# A nanobody against an acyl carrier protein from the PVC group

The target was an acyl carrier protein from the PVC group of bacteria, possibly one domain of a longer chain.

Target sequence: MMTVRCRLQEVFRKVFDDPTLQLTDDLSMANFEDWDSVATVQLVLAAEAEFGVRFSMDEVAGIQSAPKFLALIEGCLS

The binder was a 113-residue nanobody (VHH), numbered here sequentially along the chain rather than by an antibody scheme.

Starting sequence: DVQLQASGGGSVQAGGSLRLSCVASQNIDPYDPMGWYRQVPGSQRERVALIFGSSTRYAGSVEGRFTISRDNAKNSIYLQMNNLKPEDSAVYYCRAFLDRSYWGQGTQVTVSS

This is the structural model for those sequences.
Amino acid sequence: MMTVRCRLQEVFRKVFDDPTLQLTDDLSMANFEDWDSVATVQLVLAAEAEFGVRFSMDEVAGIQSAPKFLALIEGCLS
Amino acid sequence: DVQLQASGGGSVQAGGSLRLSCVASQNIDPYDPMGWYRQVPGSQRERVALIFGSSTRYAGSVEGRFTISRDNAKNSIYLQMNNLKPEDSAVYYCRAFLDRSYWGQGTQVTVSS
């Protein structure tokens, strides 16, 4: 059984086409050049599909790092 | 380590209101989600409300009656519970999603018909 963290890591790996990407606590828009606003939309759509959730625009605006995104997903599922 | 202190439970007649408070021992980033959960004996805790930045989410059974809010200056979240029903009776817990989940102590809400 994959954890929410592992499942989100696979989402990032697919969106960034990097099968070795690690979902680390410091992964963010501020320190990962490939993570721009277009990538955020791609991540959101993929996460919605993976987890069966829908995010509002206000929630998307708060998704600035992997830890924040993971925390939001966990809050939505549990 | 973050400590969460929930309070404000009590007994009330159906149709009444209560306001729960949860105070964190340190600042919590508004984009760290926080929530209220409740549990009746023999069941798992269920999410009642979640706050993330300015976004709020509610269980369908409480939508329109309960309001979650945050006061960043007081490191606190609240749950305003209006038009309470007997099925709202439960132990209520606050939760913060940080490096891991942190839970407050429960506060009992009892609604009599």

The site lay toward the target's C-terminus. It included acidic Asp58 and Glu59, a helical stretch presenting Lys68, Ala71, Leu72, Glu74, Gly75 and Cys76, and the terminal Ser78. Gly62 and Gly75, lacking side chains, left backbone exposed. The starting nanobody met this surface with all three CDR loops and with framework residues Tyr37 and Arg47.

Every structure and binding outcome described here was computed, not measured. Each variant was made from, and compared with, the best design up to that point, called the parent sequence.

## CDR1 and CDR3 along the C-terminal helix

The first variant changed Tyr31 to Pro in CDR1, and predicted affinity fell sharply. The tyrosine had rested against the target's Gly62 and Lys68, whereas the proline variant could not be placed reliably on the target. An aromatic ring suits both exposed backbone and a lysine's aliphatic stem; proline lacks that reach and may also have distorted the loop.

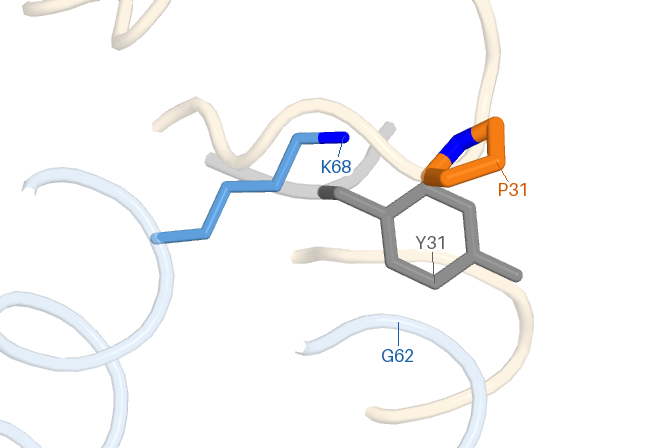
Tyr31 to Pro, with the old side chain in gray, the new one in orange and target residues Gly62 and Lys68 in blue. In every panel, a dashed line is a polar contact in that particular model; a bond that most other predictions lack is treated as absent in the text.

Pairing Tyr31 to Gln with Phe97 to Tyr in CDR3 also brought a large fall in predicted affinity. No dependable binding mode emerged. Glutamine removed the ring at 31, while tyrosine added a hydroxyl to the ring that had lain against the target's Glu74 and Gly75. Either could have been responsible.

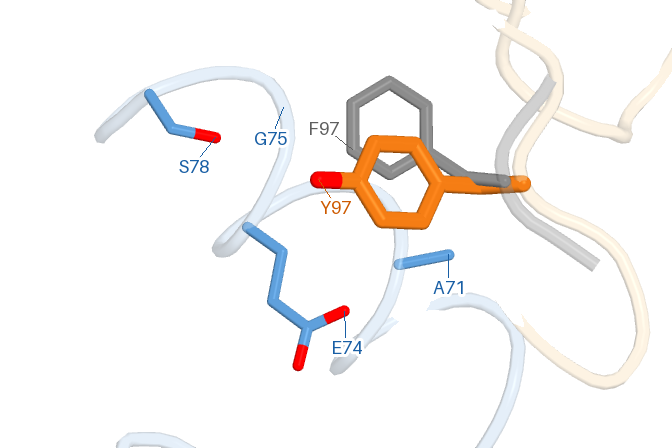
Phe97 to Tyr, overlaid on the parent's pose, near target Ala71, Glu74, Gly75 and Ser78.

When Pro33 to Glu accompanied Phe97 to Tyr, predicted affinity again dropped steeply. Pro33 had touched the target's Ala71, and the variant had no trustworthy pose. A carboxylate would be poorly suited to that nonpolar spot, but Tyr97 was never tested alone, so the blame could not be divided.

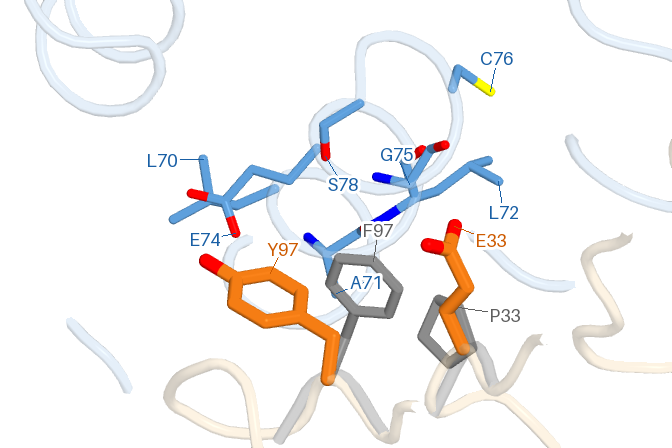
Pro33 to Glu and Phe97 to Tyr, overlaid on the parent's pose, along target Leu70 to Leu72, Glu74 to Cys76 and Ser78.

Phe97 to Pro, on its own, lowered predicted affinity. The proline made no lasting contact with the target. Although the binder's Pro33 reached Leu72, Tyr37 and Arg95 lost their hold on the target's Ser78, and Arg47 its packing against Cys76. This suggested that the whole edge of the interface had loosened.

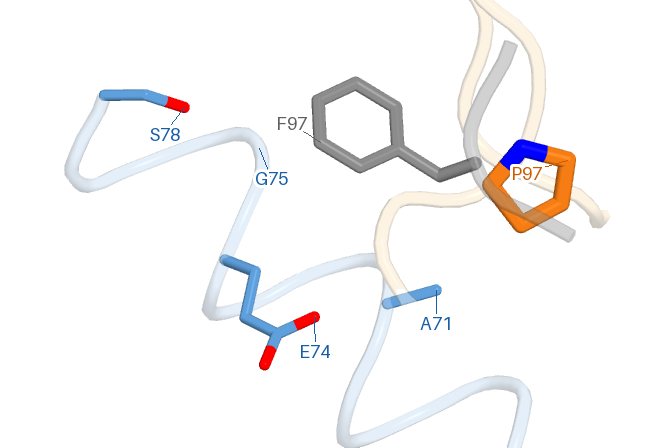
Phe97 to Pro beside target Ala71, Glu74, Gly75 and Ser78.

Predicted affinity also fell with Phe97 to Asn. The asparagine touched the target's Ala71 instead of Glu74 and Gly75, and the binder's Arg47 again stopped packing against Cys76. A short polar amide was probably a poor replacement for nonpolar bulk against this helix.

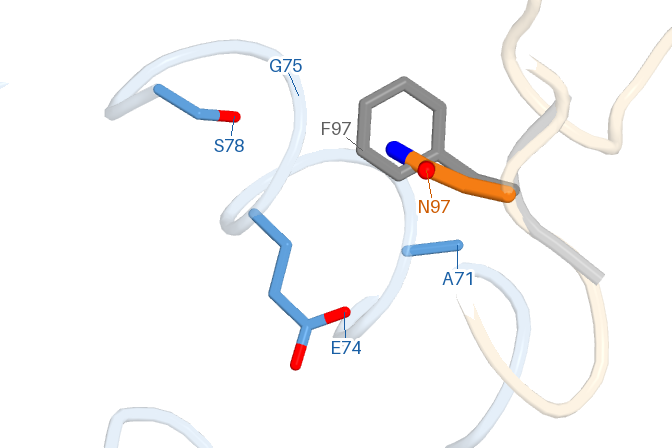
Phe97 to Asn near target Ala71, Glu74, Gly75 and Ser78.

## CDR2, CDR3 and the two ends of the site

A variant combining Ser55 to Tyr in CDR2 with Arg95 to Pro in CDR3 showed a large fall in predicted affinity. Ser55 had hydrogen-bonded to the target's Glu59, and Arg95 to Ser78. With both replaced, the complex could not be modelled with confidence. Crowding at 55 and a strained backbone at 95 were both plausible causes.

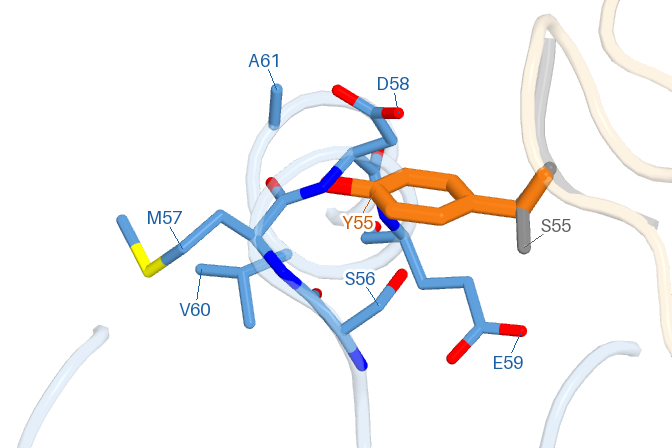
Ser55 to Tyr, overlaid on the parent's pose, beside target Ser56 through Ala61, including Glu59.

With Phe97 to Leu, predicted affinity rose, and this variant became the parent sequence. Leucine kept the contact with the target's Glu74 but gave up the one with Gly75, so added contacts did not explain the gain. Taken with proline and asparagine, the result suggested a preference for a nonpolar side chain long enough to reach Glu74, with leucine perhaps fitting more easily than a rigid ring.

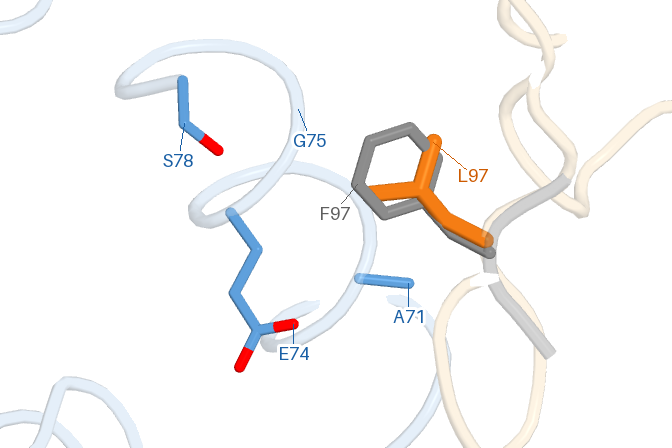
Phe97 to Leu beside target Ala71, Glu74, Gly75 and Ser78.

Changing Arg95 to Thr caused predicted affinity to fall heavily. In the new parent the arginine only grazed the target's Glu74 and Ser78, yet without it no reliable pose was found. Such slight contacts hardly accounted for the loss. Its positive charge may have complemented Glu74 and the chain's terminal carboxylate, or it may have supported CDR3.

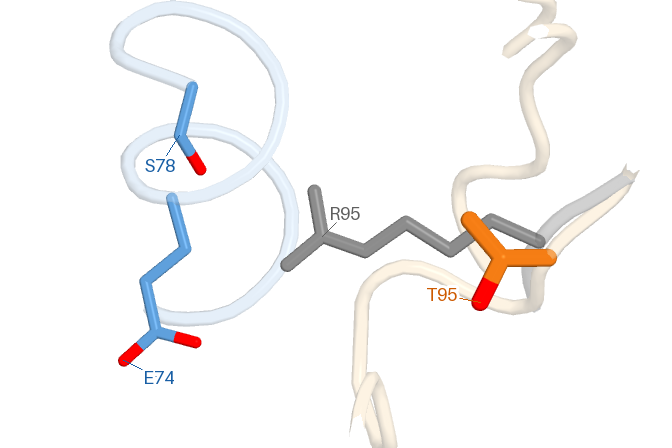
Arg95 to Thr, overlaid on the parent's pose, near target Glu74 and Ser78.

Leu50 to Ser in CDR2, together with Arg95 to Tyr, likewise sent predicted affinity far down. Leu50 had covered the target's Gly75, which a small polar serine would do poorly, and tyrosine removed the charge at 95. The pose was too uncertain to show new contacts, and the two effects could not be separated.

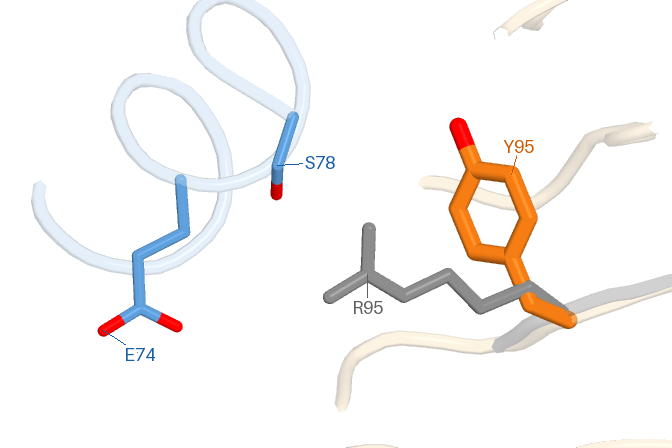
Arg95 to Tyr, overlaid on the parent's pose, near target Glu74 and Ser78.

Ser54 to Pro in CDR2 raised predicted affinity and was carried forward alongside Leu97. The serine's hydrogen bond to the target's Asp58 gave way to packing by the proline ring, and the binder's Pro33 gained a contact with Leu72. An exposed hydrogen bond competes with water and may have been worth little, while proline could have steadied the turn in a shape suited to binding.

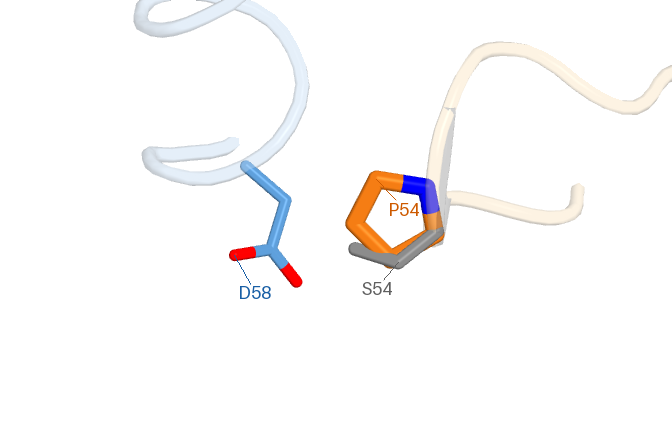
Ser54 to Pro beside target Asp58.

## The surface around the target's Lys68 and Gly75

Asp32 to Asn in CDR1 left predicted affinity essentially unchanged, and the parent sequence was retained. The aspartate's salt bridge to the target's Lys68 became a hydrogen bond, with some packing against the same lysine. The negative charge at 32 therefore seemed dispensable, perhaps because the binder's Asp29 also paired with Lys68.

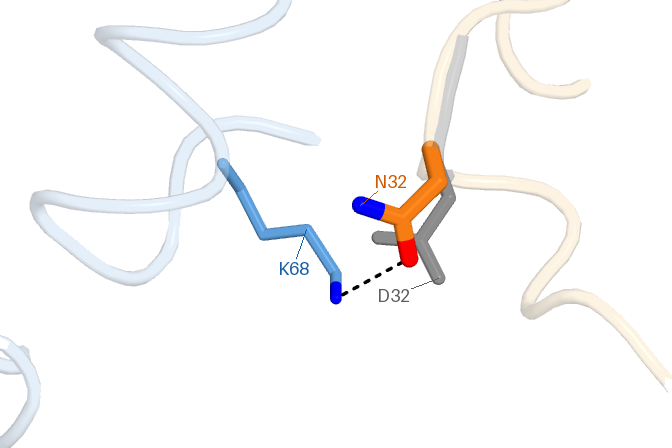
Asp32 to Asn beside target Lys68.

Tyr31 to Pro was then tried in the parent carrying Pro54 and Leu97, and predicted affinity fell sharply once more. With the ring gone from the target's Gly62 and Lys68, there was again no credible pose. The gains elsewhere had not made this substitution tolerable.

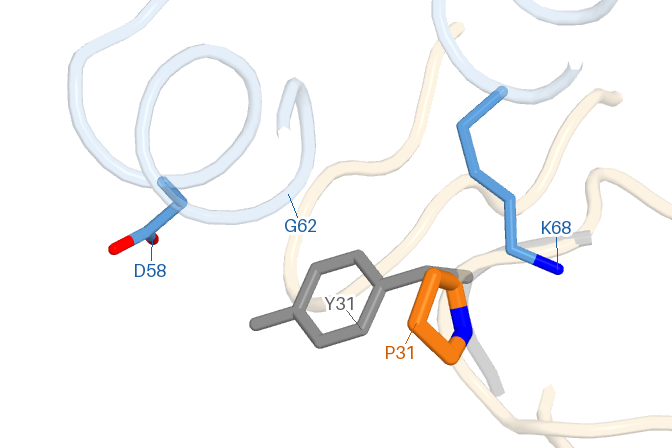
Tyr31 to Pro, overlaid on the parent's pose, near target Asp58, Gly62 and Lys68.

For Leu50 to Ile, the fall in predicted affinity was large. Isoleucine still touched the target's Gly75, and the only contact lost was between the binder's Pro33 and Leu72, which seemed too little to explain the result. Isoleucine branches closer to the backbone than leucine and may have sat awkwardly against a flat glycine surface. Equal size and hydrophobicity did not make the two interchangeable.

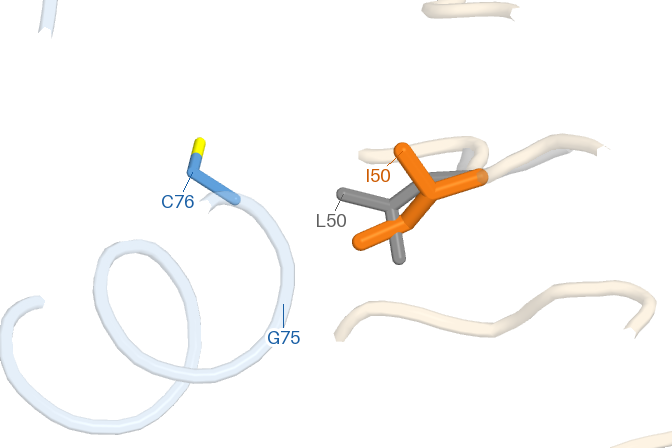
Leu50 to Ile beside target Gly75 and Cys76.

The next variant changed Pro30 to Arg and Asp32 to Trp, and predicted affinity rose, making it the new parent sequence. Neither residue at 30 touched the target consistently. At 32, the salt bridge to Lys68 was exchanged for an indole lying across the target's Pro67, Lys68 and Ala71, while the binder's Arg95 no longer hydrogen-bonded to Ser78. Those side chains offered nonpolar surface well suited to tryptophan, but neither substitution was tested alone, and Arg30 could have contributed through charge or loop shape.

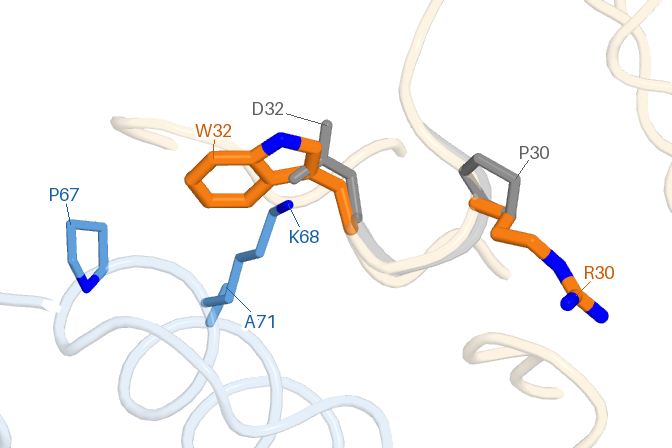
Pro30 to Arg and Asp32 to Trp, with target Pro67, Lys68 and Ala71.

## CDR2 beside the target's Glu59

Predicted affinity dropped a long way with Ser55 to Lys plus Arg95 to Tyr. The parent's Ser55 had hydrogen-bonded to the target's Glu59, and its Arg95 had just brushed Ser78; the variant could not be positioned with any certainty. Lysine might seem a natural partner for glutamate, but any such benefit could have been masked by the loss of Arg95.

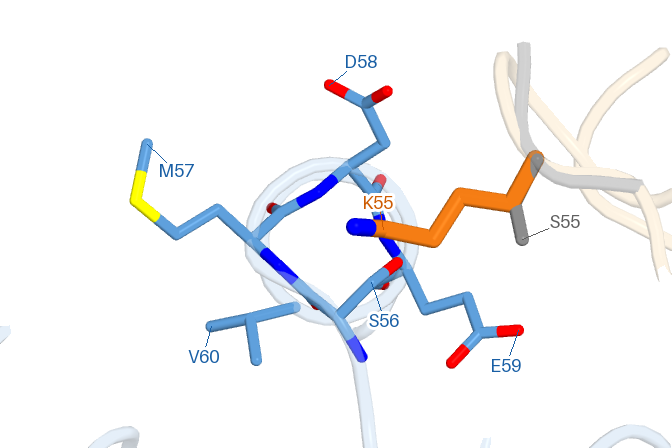
Ser55 to Lys, overlaid on the parent's pose, beside target Ser56 through Val60, including Glu59.

Ser55 to Trp alone produced a large fall in predicted affinity. The indole touched the target's Asp58, Glu59 and Gly62, but the hydrogen bond to Glu59 disappeared. The binder's Tyr31 and Phe52 both lost Gly62 and Pro54 lost Asp58, although Arg95 regained its bond to Ser78. The bulky ring appeared to make its own contacts by displacing its neighbors.

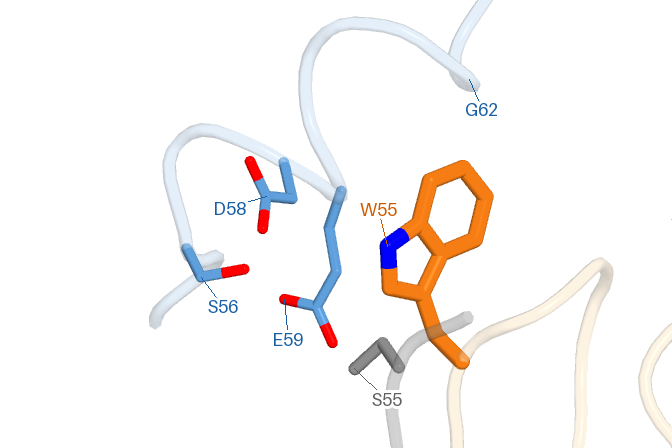
Ser55 to Trp among target Ser56, Asp58, Glu59 and Gly62.

## What the target asks of a binder

The best design carried Pro30 to Arg, Asp32 to Trp, Ser54 to Pro and Phe97 to Leu. Its predicted affinity was far above that of the starting nanobody, and its interface was modelled with confidence.

Final sequence: DVQLQASGGGSVQAGGSLRLSCVASQNIDRYWPMGWYRQVPGSQRERVALIFGPSTRYAGSVEGRFTISRDNAKNSIYLQMNNLKPEDSAVYYCRALLDRSYWGQGTQVTVSS

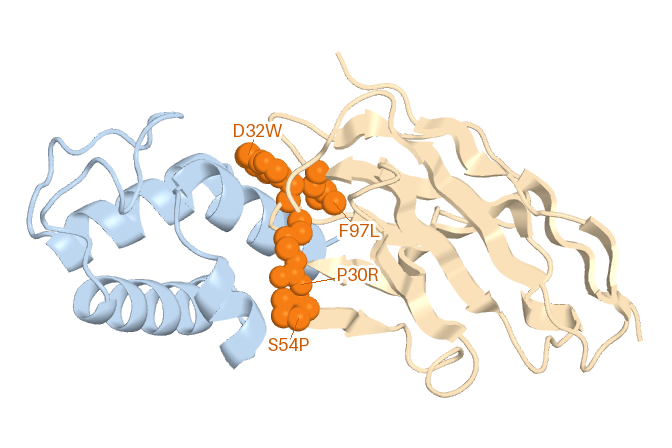
The final complex, with the target in pale blue, the binder in pale orange and the side chains that differ from the start as orange spheres.

The predictions favored nonpolar coverage of the target's glycines and helix face: Tyr31 over Gly62 and Lys68, Trp32 (introduced with Arg30) over Pro67, Lys68 and Ala71, Leu50 over Gly75, and Leu97 against Glu74. Pro33 and Phe52 added contacts with Leu72. Near the acidic pair, they favored a compact CDR2 turn, with Pro54 against Asp58 and a small hydrogen-bonding Ser55 at Glu59.

Polar contacts bordered this packing. The binder's Asp29 paired with Lys68 and Arg57 with Glu59, while Tyr37 and Arg47 bonded to the target's C-terminal backbone; like Phe52, these were never varied. The predictions also favored keeping Arg95 despite its marginal contacts. They weighed against proline at 31, isoleucine at 50, tryptophan at 55, and proline or asparagine at 97.